# A minibinder against a Bacteroidota response regulator

Our target was a response regulator from Bacteroidota, possibly a single domain of the protein. The site was a largely hydrophobic helical face and the loops beside it.

Target sequence: MINKVLCIDDDQITLVLCEMVIKKAGFAAEVFTAKNGREGLAWFSAYFSKTNKSEKQDPPQLIFLDLNMPVMNGWDFLEDYLMKYADRLPDTKVVIISSTVNPEDFSRANRYEIVIDFINKPLTTEGLDDLMQHDQLKDFF

Starting binder: MGLFERLSEERQAQFRQLYYLIFGQEPTDDVLEDFARIIGAPGQEAFFKRYPELRPAIEIFVREFREALAAQ

Folding the sequences together gives this model.
């Protein structure tokens, strides 16, 4: 079981359903949510401000990232995350979740080494079972 | 056109998933149409209380269905 996942998506229904599906599949022990890329980055800013204190917690091992978000889209999040946090979190990976899987987005996603998969919405228990078999995740299951 | 059928493709997939999370069964489109009419009707507050973790998603669907009914 993965200890922590972070879901970043601007759609409240998606966040509620993703959290329930992740728990139902036994995929993760804790699920955190963020309503946009800025809140996603703020989660990591807060995480690093606390790591030098008695609150020694693991970071998320996996981020489920929506691409199509207002203010800061998923690509903008990825670029800022890579610049600010990724080097300090070498084991944290990203799965992109999109309402549409088009060739241009799929090709772009493959350019990010931390992006390990690109899947279509909605996130299902079957899709999570497939992710449990992924080479970079299977050791948690 | 029914309430479920009027949803966007994304919302239809989400509503199907909501049904599965509540009832543990894969619904047909006809079942989803009936479910939409049930939760869109007045007096479903007791239904929300049974599913507190899903309630934010349920309330959004109820709002959308009530808006669709008012537009008819």
């Amino acid at each position: 079981m993965i200890n922590k996942v972070l879901c970043i998506d601007d759609d409240q229904i998606t966040l509620v359903l993703c959290e329930m599906v992740i728990k139902k599949a036994g995929f993760a022990a804790e699920v955190f949510t963020a309503k946009n890329g800025r809140e996603g980055l703020a989660w990591f800013s807060a995480y690093f401000s606390k790591t030098n204190k008695s609150e020694k917690q693991d970071p998320p091992q996996l981020i489920f990232l929506d691409l199509n978000m207002p203010v800061m889209n998923g690509w903008d999040f990825l670029e800022d995350y890579l610049m600010k946090y990724a080097d300090r979190l070498p084991d944290t990976k990203v799965v992109i979740i999109s309402s549409t899987v088009n060739p241009e987005d799929f090709s772009r996603a493959n350019r990010y080494e931390i992006v390990i998969d690109f899947i279509n919405k909605p996130l299902t228990t079957e899709g999570l079972d497939d992710l449990m078999q992924h080479d970079q995740l299977k050791d948690f299951f | 056109m029914g309430l479920f059928e009027r949803l966007s493709e994304e919302r239809q997939a989400q509503f199907r998933q909501l049904y599965y999370l509540i009832f543990g069964q894969e619904p047909t489109d006809d079942v989803l149409e009936d479910f939409a009419r049930i939760i869109g009707a007045p007096g479903q507050e007791a239904f929300f209380k049974r599913y507190p973790e899903l309630r934010p998603a349920i309330e959004i669907f109820v709002r959308e269905f009530r808006e669709a009914l008012a537009a008819q």

This 72-residue minibinder met the site with its first and fourth helices. Every structure and every change in binding here was computed, and none was confirmed by measurement.

## The two contact helices

The first design put tyrosine in place of the binder's Arg11 and aspartate in place of Ala57. The arginine had formed a salt bridge with target Asp11 and touched target Ile13, while the alanine lay against target Ile13 and Val16. My guess from the prediction was weaker binding than the starting design's. No reliable pose emerged, and either the lost bridge or a charge among hydrophobic groups could have been responsible.

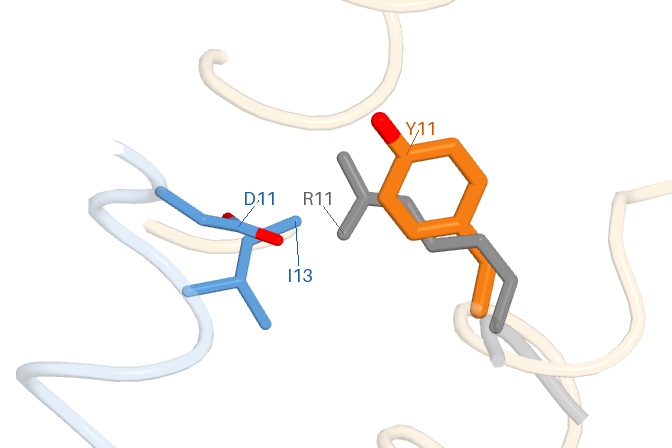
Tyrosine in place of Arg11 near target Asp11 and Ile13, with the old side chain gray, the new one orange and target residues blue. Only one of the repeated predictions is pictured each time, with dashes for its possible hydrogen bonds; the description keeps to bonds found in a majority of the models.

Next came isoleucine in place of the binder's Glu53 and aspartate in place of Leu54, both former neighbors of target Met20. The computed verdict was an impaired binder. Its placement was uncertain; a carboxylate probably suited methionine poorly, though the two edits could not be separated.

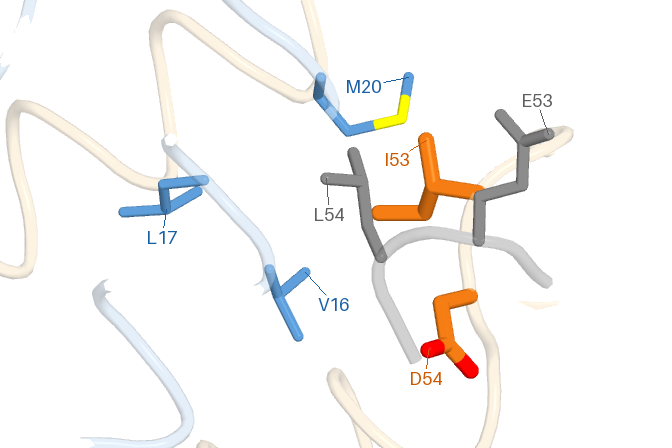
Aspartate in place of Leu54 and isoleucine in place of Glu53, overlaid on the earlier pose near target Val16, Leu17 and Met20.

Another design had tryptophan in place of the binder's Tyr20, which grazed target Lys24, and leucine in place of Ala57, beside target Ile13 and Val16. By prediction, it might well have bound less tightly than the current lead. The model found no convincing arrangement, perhaps because one or both side chains were too bulky.

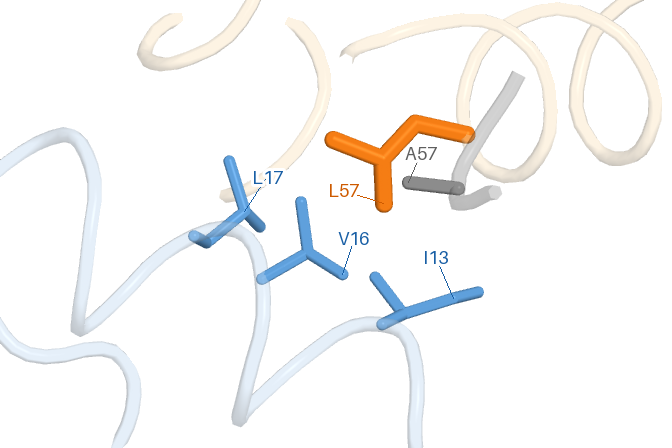
Leucine in place of Ala57, with target Ile13, Val16 and Leu17.

Leucine in place of the binder's Ala57 was then tried alone, at that same contact with target Ile13 and Val16. We expected weaker binding than the current lead's. Again the pose was unresolved, so leucine by itself was enough to do harm, presumably through crowding.

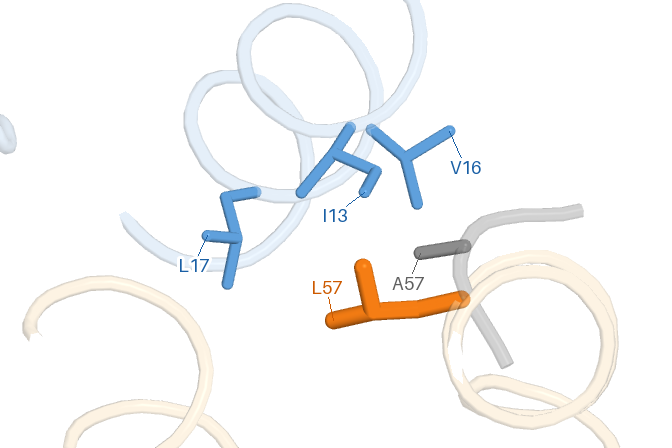
Leucine in place of Ala57 as a single edit, beside target Ile13, Val16 and Leu17.

## Around target Leu17, Met20 and Pro122

The following design put leucine in place of the binder's Gln17, which rested on target Leu17 and Val21 and hydrogen-bonded to the backbone of target Leu123. In the model, it plausibly bound far better, and it became the current lead. Leucine gave up the hydrogen bond, kept both packing partners and added target Pro122. A nonpolar side chain apparently suited this hydrophobic patch better than an amide.

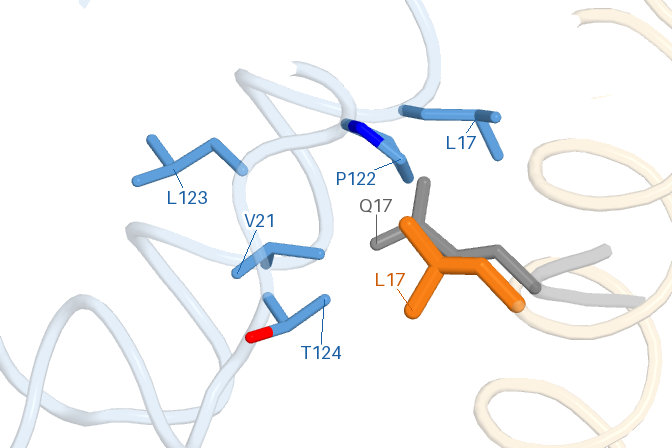
Leucine in place of Gln17, among target Leu17, Val21, Pro122, Leu123 and Thr124.

Then came valine in place of the binder's Ala13, against target Pro122, and valine in place of Leu54, against target Met20. My guess from the calculation was stronger binding, and both edits were carried forward. Each valine kept its predecessor's partner. Binder Leu18 gained contact with target Met20, while binder Glu10 lost its salt bridge to target Lys121. The helices may have settled more snugly, but this design could not assign credit to either edit.

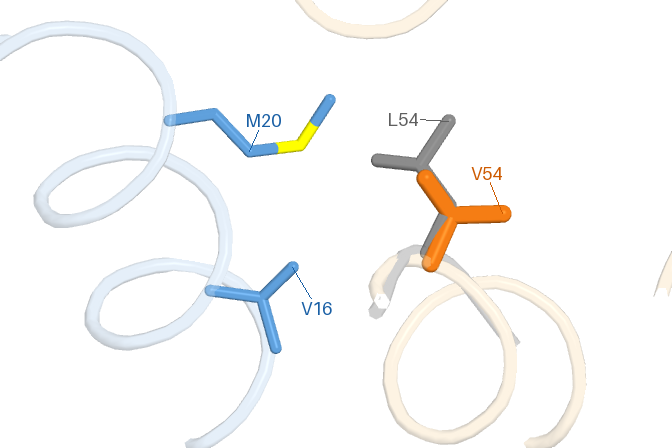
Valine in place of Leu54, with target Val16 and Met20.

## The Gln12 and Asp11 end of the site

We next saw alanine in place of the binder's Pro56, which sat against target Gln12 and Val16. The predicted verdict was a badly impaired binder. Alanine only brushed Gln12, and binder Tyr20 lost its packing against target Lys24. The proline ring probably supplied both contact surface and a particular backbone shape.

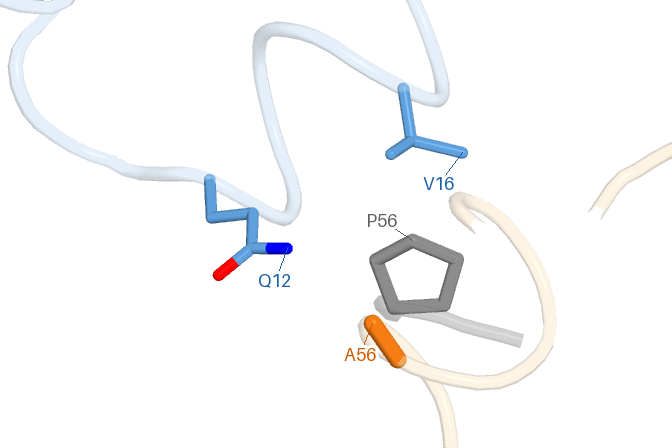
Alanine in place of Pro56, near target Gln12 and Val16.

Another design put valine in place of the binder's Gln14, which hydrogen-bonded to target Asp11 and Thr14 and lay along target Ile13 and Leu17. As modelled, it might well have bound far less tightly than the current lead. No dependable pose remained, likely because valine could neither make those hydrogen bonds nor match glutamine's reach.

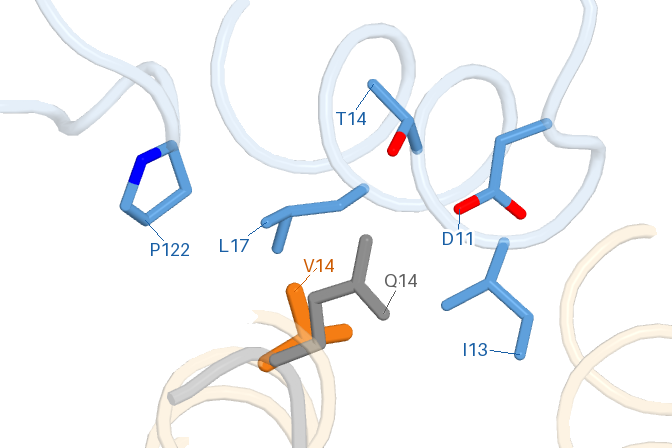
Valine in place of Gln14, with target Asp11, Ile13, Thr14, Leu17 and Pro122.

## The fourth helix along target Met20 and Ile13

Histidine in place of the binder's Glu53 changed a side chain that leaned on target Met20. We expected weaker binding than the current lead's. Histidine still met Met20, so the contacts did not explain the decline.

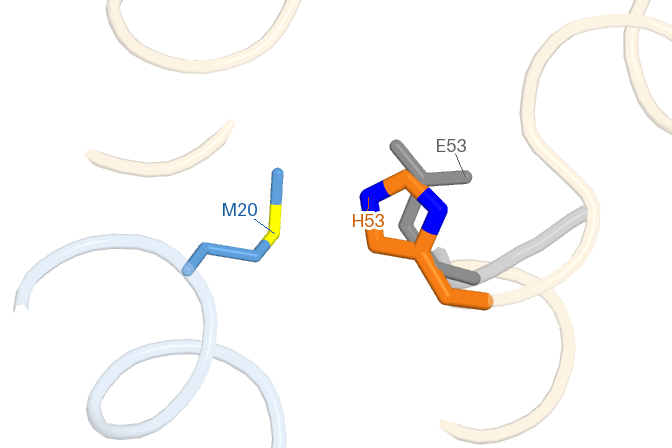
Histidine in place of Glu53, beside target Met20.

The next design had methionine in place of both the binder's Glu53, at target Met20, and Phe61, at target Ile13. By computation, it plausibly bound worse. Both partners were retained and binder Met53 added target Glu19, but binder Pro56 lost target Gln12. Giving up a rigid aromatic ring may have loosened the packing, though either edit could have been the cause.

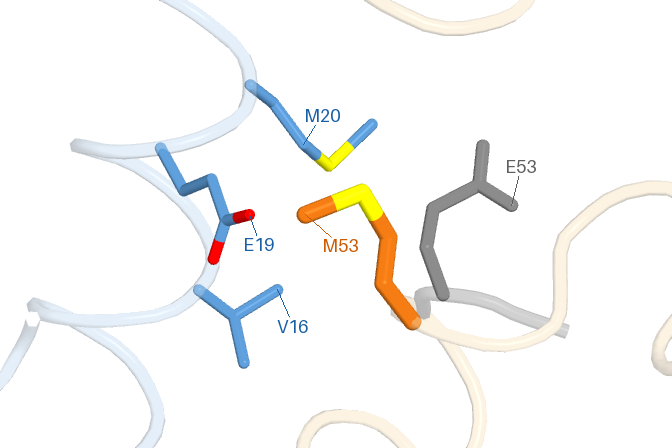
Methionine in place of Glu53, with target Val16, Glu19 and Met20.

## Across the first helix and its neighbors

Leucine in place of the binder's Arg11 altered the residue that paired with target Asp11 and touched target Ile13. My guess from the model was much weaker binding. As with the tyrosine design, no trustworthy pose appeared, suggesting that hydrophobic contact could not substitute for the salt bridge.

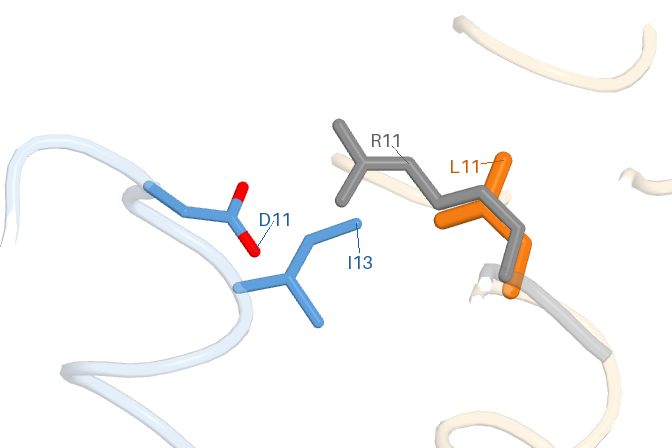
Leucine in place of Arg11, near target Asp11 and Ile13.

Then came phenylalanine in place of the binder's Leu17, which touched target Leu17, Val21 and Pro122, and lysine in place of Pro56, at target Gln12 and Val16. The computed verdict was a severely impaired binder. Phenylalanine kept those partners and added target Leu123 and Thr124, but lysine held no lasting contact. Binder Tyr20 also lost target Lys24, and binder Ala57 lost target Ile13. Given the earlier alanine result, removing proline was the likelier cause, leaving phenylalanine's own effect unknown.

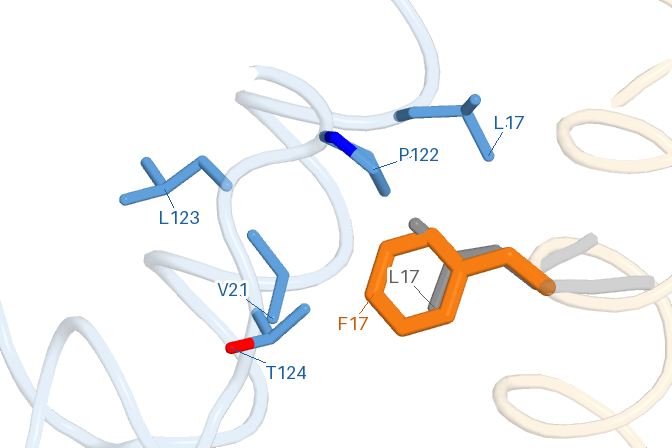
Phenylalanine in place of Leu17, among target Leu17, Val21, Pro122, Leu123 and Thr124.

Another design put leucine in place of the binder's Ile22, which only skimmed target Met20. Taken alone, this edit was predicted to tighten binding, and the design became the current lead. Leucine now nestled against Met20, probably because branching farther from the backbone put its methyl groups within reach.

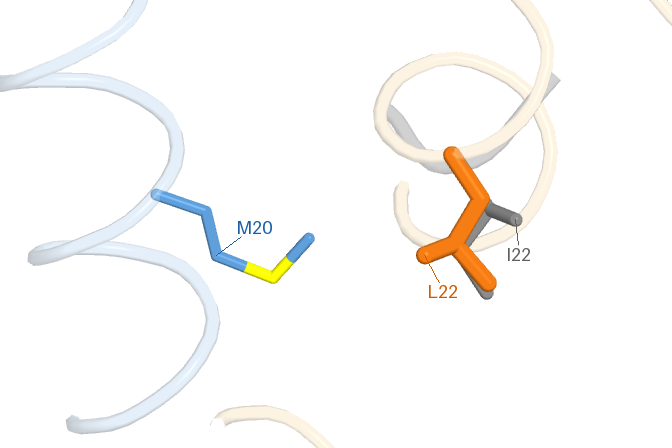
Leucine in place of Ile22, beside target Met20.

Glutamine in place of the binder's Glu10 removed a negative charge close to target Asp11. We expected binding on par with the current lead, which stayed unchanged. Glutamine made only glancing contact with Asp11, and the repulsion had apparently cost little.

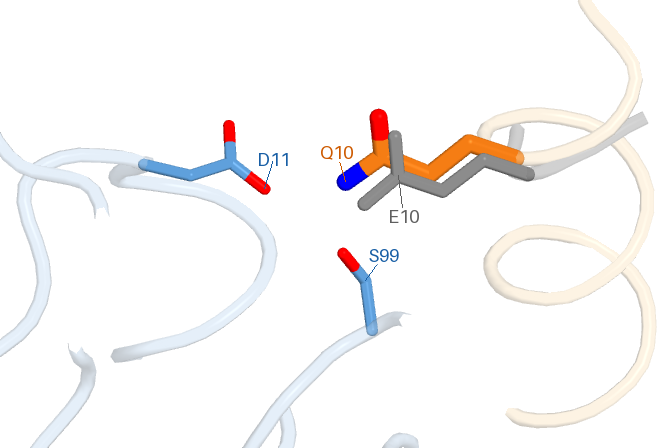
Glutamine in place of Glu10, with target Asp11 and Ser99.

## Contacts at target Ile13, Pro122 and Gln12

The next design had valine in place of the binder's Ala57, against target Ile13 and Val16. In the prediction, it plausibly bound far worse. Valine kept both partners, but binder Leu22 lost target Met20 and binder Pro56 lost target Gln12. As with leucine, the extra bulk may have wedged the surfaces apart.

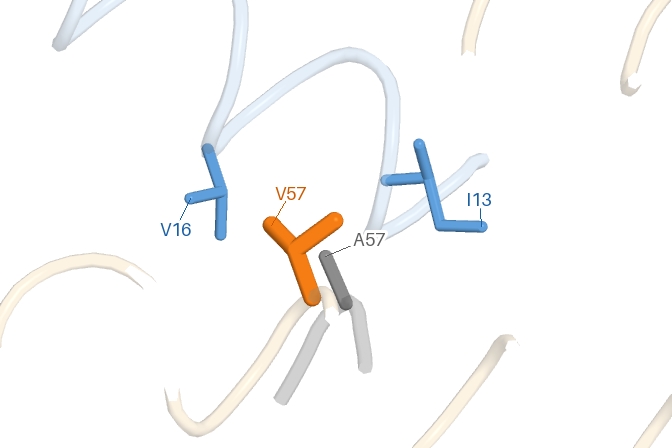
Valine in place of Ala57, against target Ile13 and Val16.

Alanine in place of the binder's Val13 restored the original residue facing target Pro122. My guess from the calculation was essentially unchanged binding, and the current lead kept valine. Alanine still touched Pro122; binder Glu10 gained a hydrogen bond to target Ser99, while binder Leu22 lost target Met20. This hinted that Val54 had supplied the earlier gain from the paired valines.

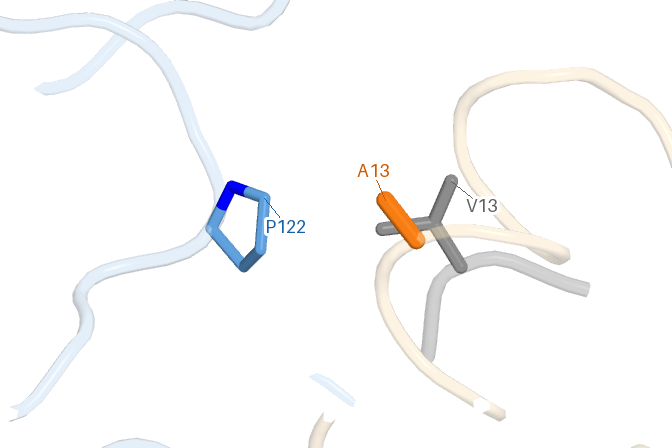
Alanine in place of Val13, beside target Pro122.

Another design combined histidine in place of the binder's Glu5, a loop residue without a stable target contact, with valine in place of Ala57, at target Ile13 and Val16. The modelled verdict was a greatly impaired binder. Histidine found no steady partner, and the contacts with target Met20 and Gln12 that were lost with valine alone vanished again. Valine therefore seemed sufficient to explain the result.

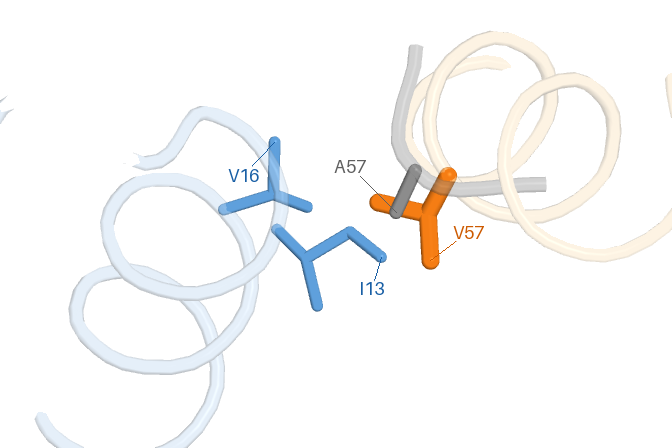
Valine in place of Ala57 in the paired design, with target Ile13 and Val16.

Alanine in place of the binder's Pro56 was tried again, now with the proline resting only on target Gln12. As computed, this design might well have bound far less tightly than the current lead. Alanine scarcely reached Gln12, again suggesting that the ring's shape mattered.

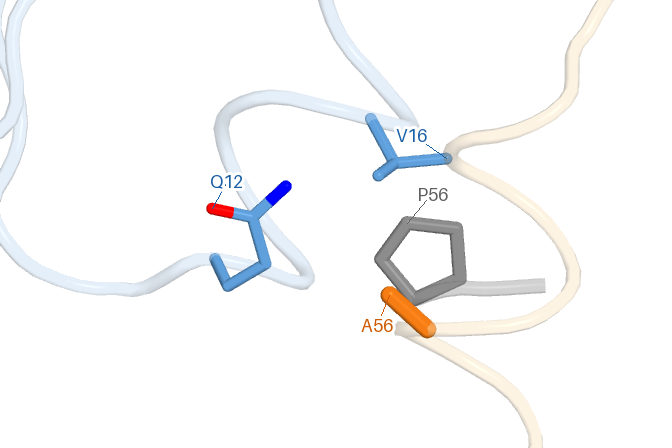
Alanine in place of Pro56 in the Leu22 background, near target Gln12 and Val16.

## The whole interface

The best design carried Val13, Leu17, Leu22 and Val54. It had a confidently modelled interface and was predicted to bind far better than the start.

Final binder: MGLFERLSEERQVQFRLLYYLLFGQEPTDDVLEDFARIIGAPGQEAFFKRYPEVRPAIEIFVREFREALAAQ

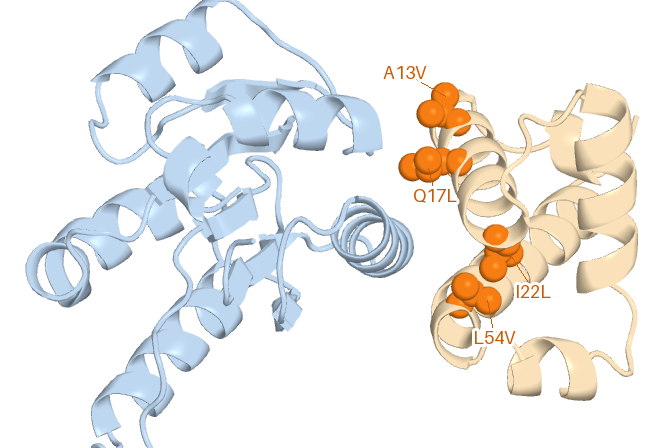
The final complex, with the target pale blue, the binder pale orange and side chains that differ from the start as orange spheres.

What did this target want? The predictions favored a hydrophobic core with a polar anchor at one end. Binder Arg11 supplied a positive charge for target Asp11, and binder Gln14 supplied hydrogen bonds to target Asp11 and Thr14. Leucine at binder position 17 suited target Leu17, Val21 and Pro122, while aliphatic side chains at binder positions 18, 21, 22 and 54 surrounded target Met20.

On the binder's fourth helix, the predictions favored proline at 56 and a small alanine at 57, with Ile60 and Phe61 covering target Ile13. No design that replaced binder Glu53 did better, for reasons that stayed unclear. Binder position 10 tolerated glutamate or glutamine, and 13 tolerated alanine or valine. The edits the predictions argued against most were hydrophobic replacements at binder positions 11 and 14, removal of the proline at 56, and added bulk at 57.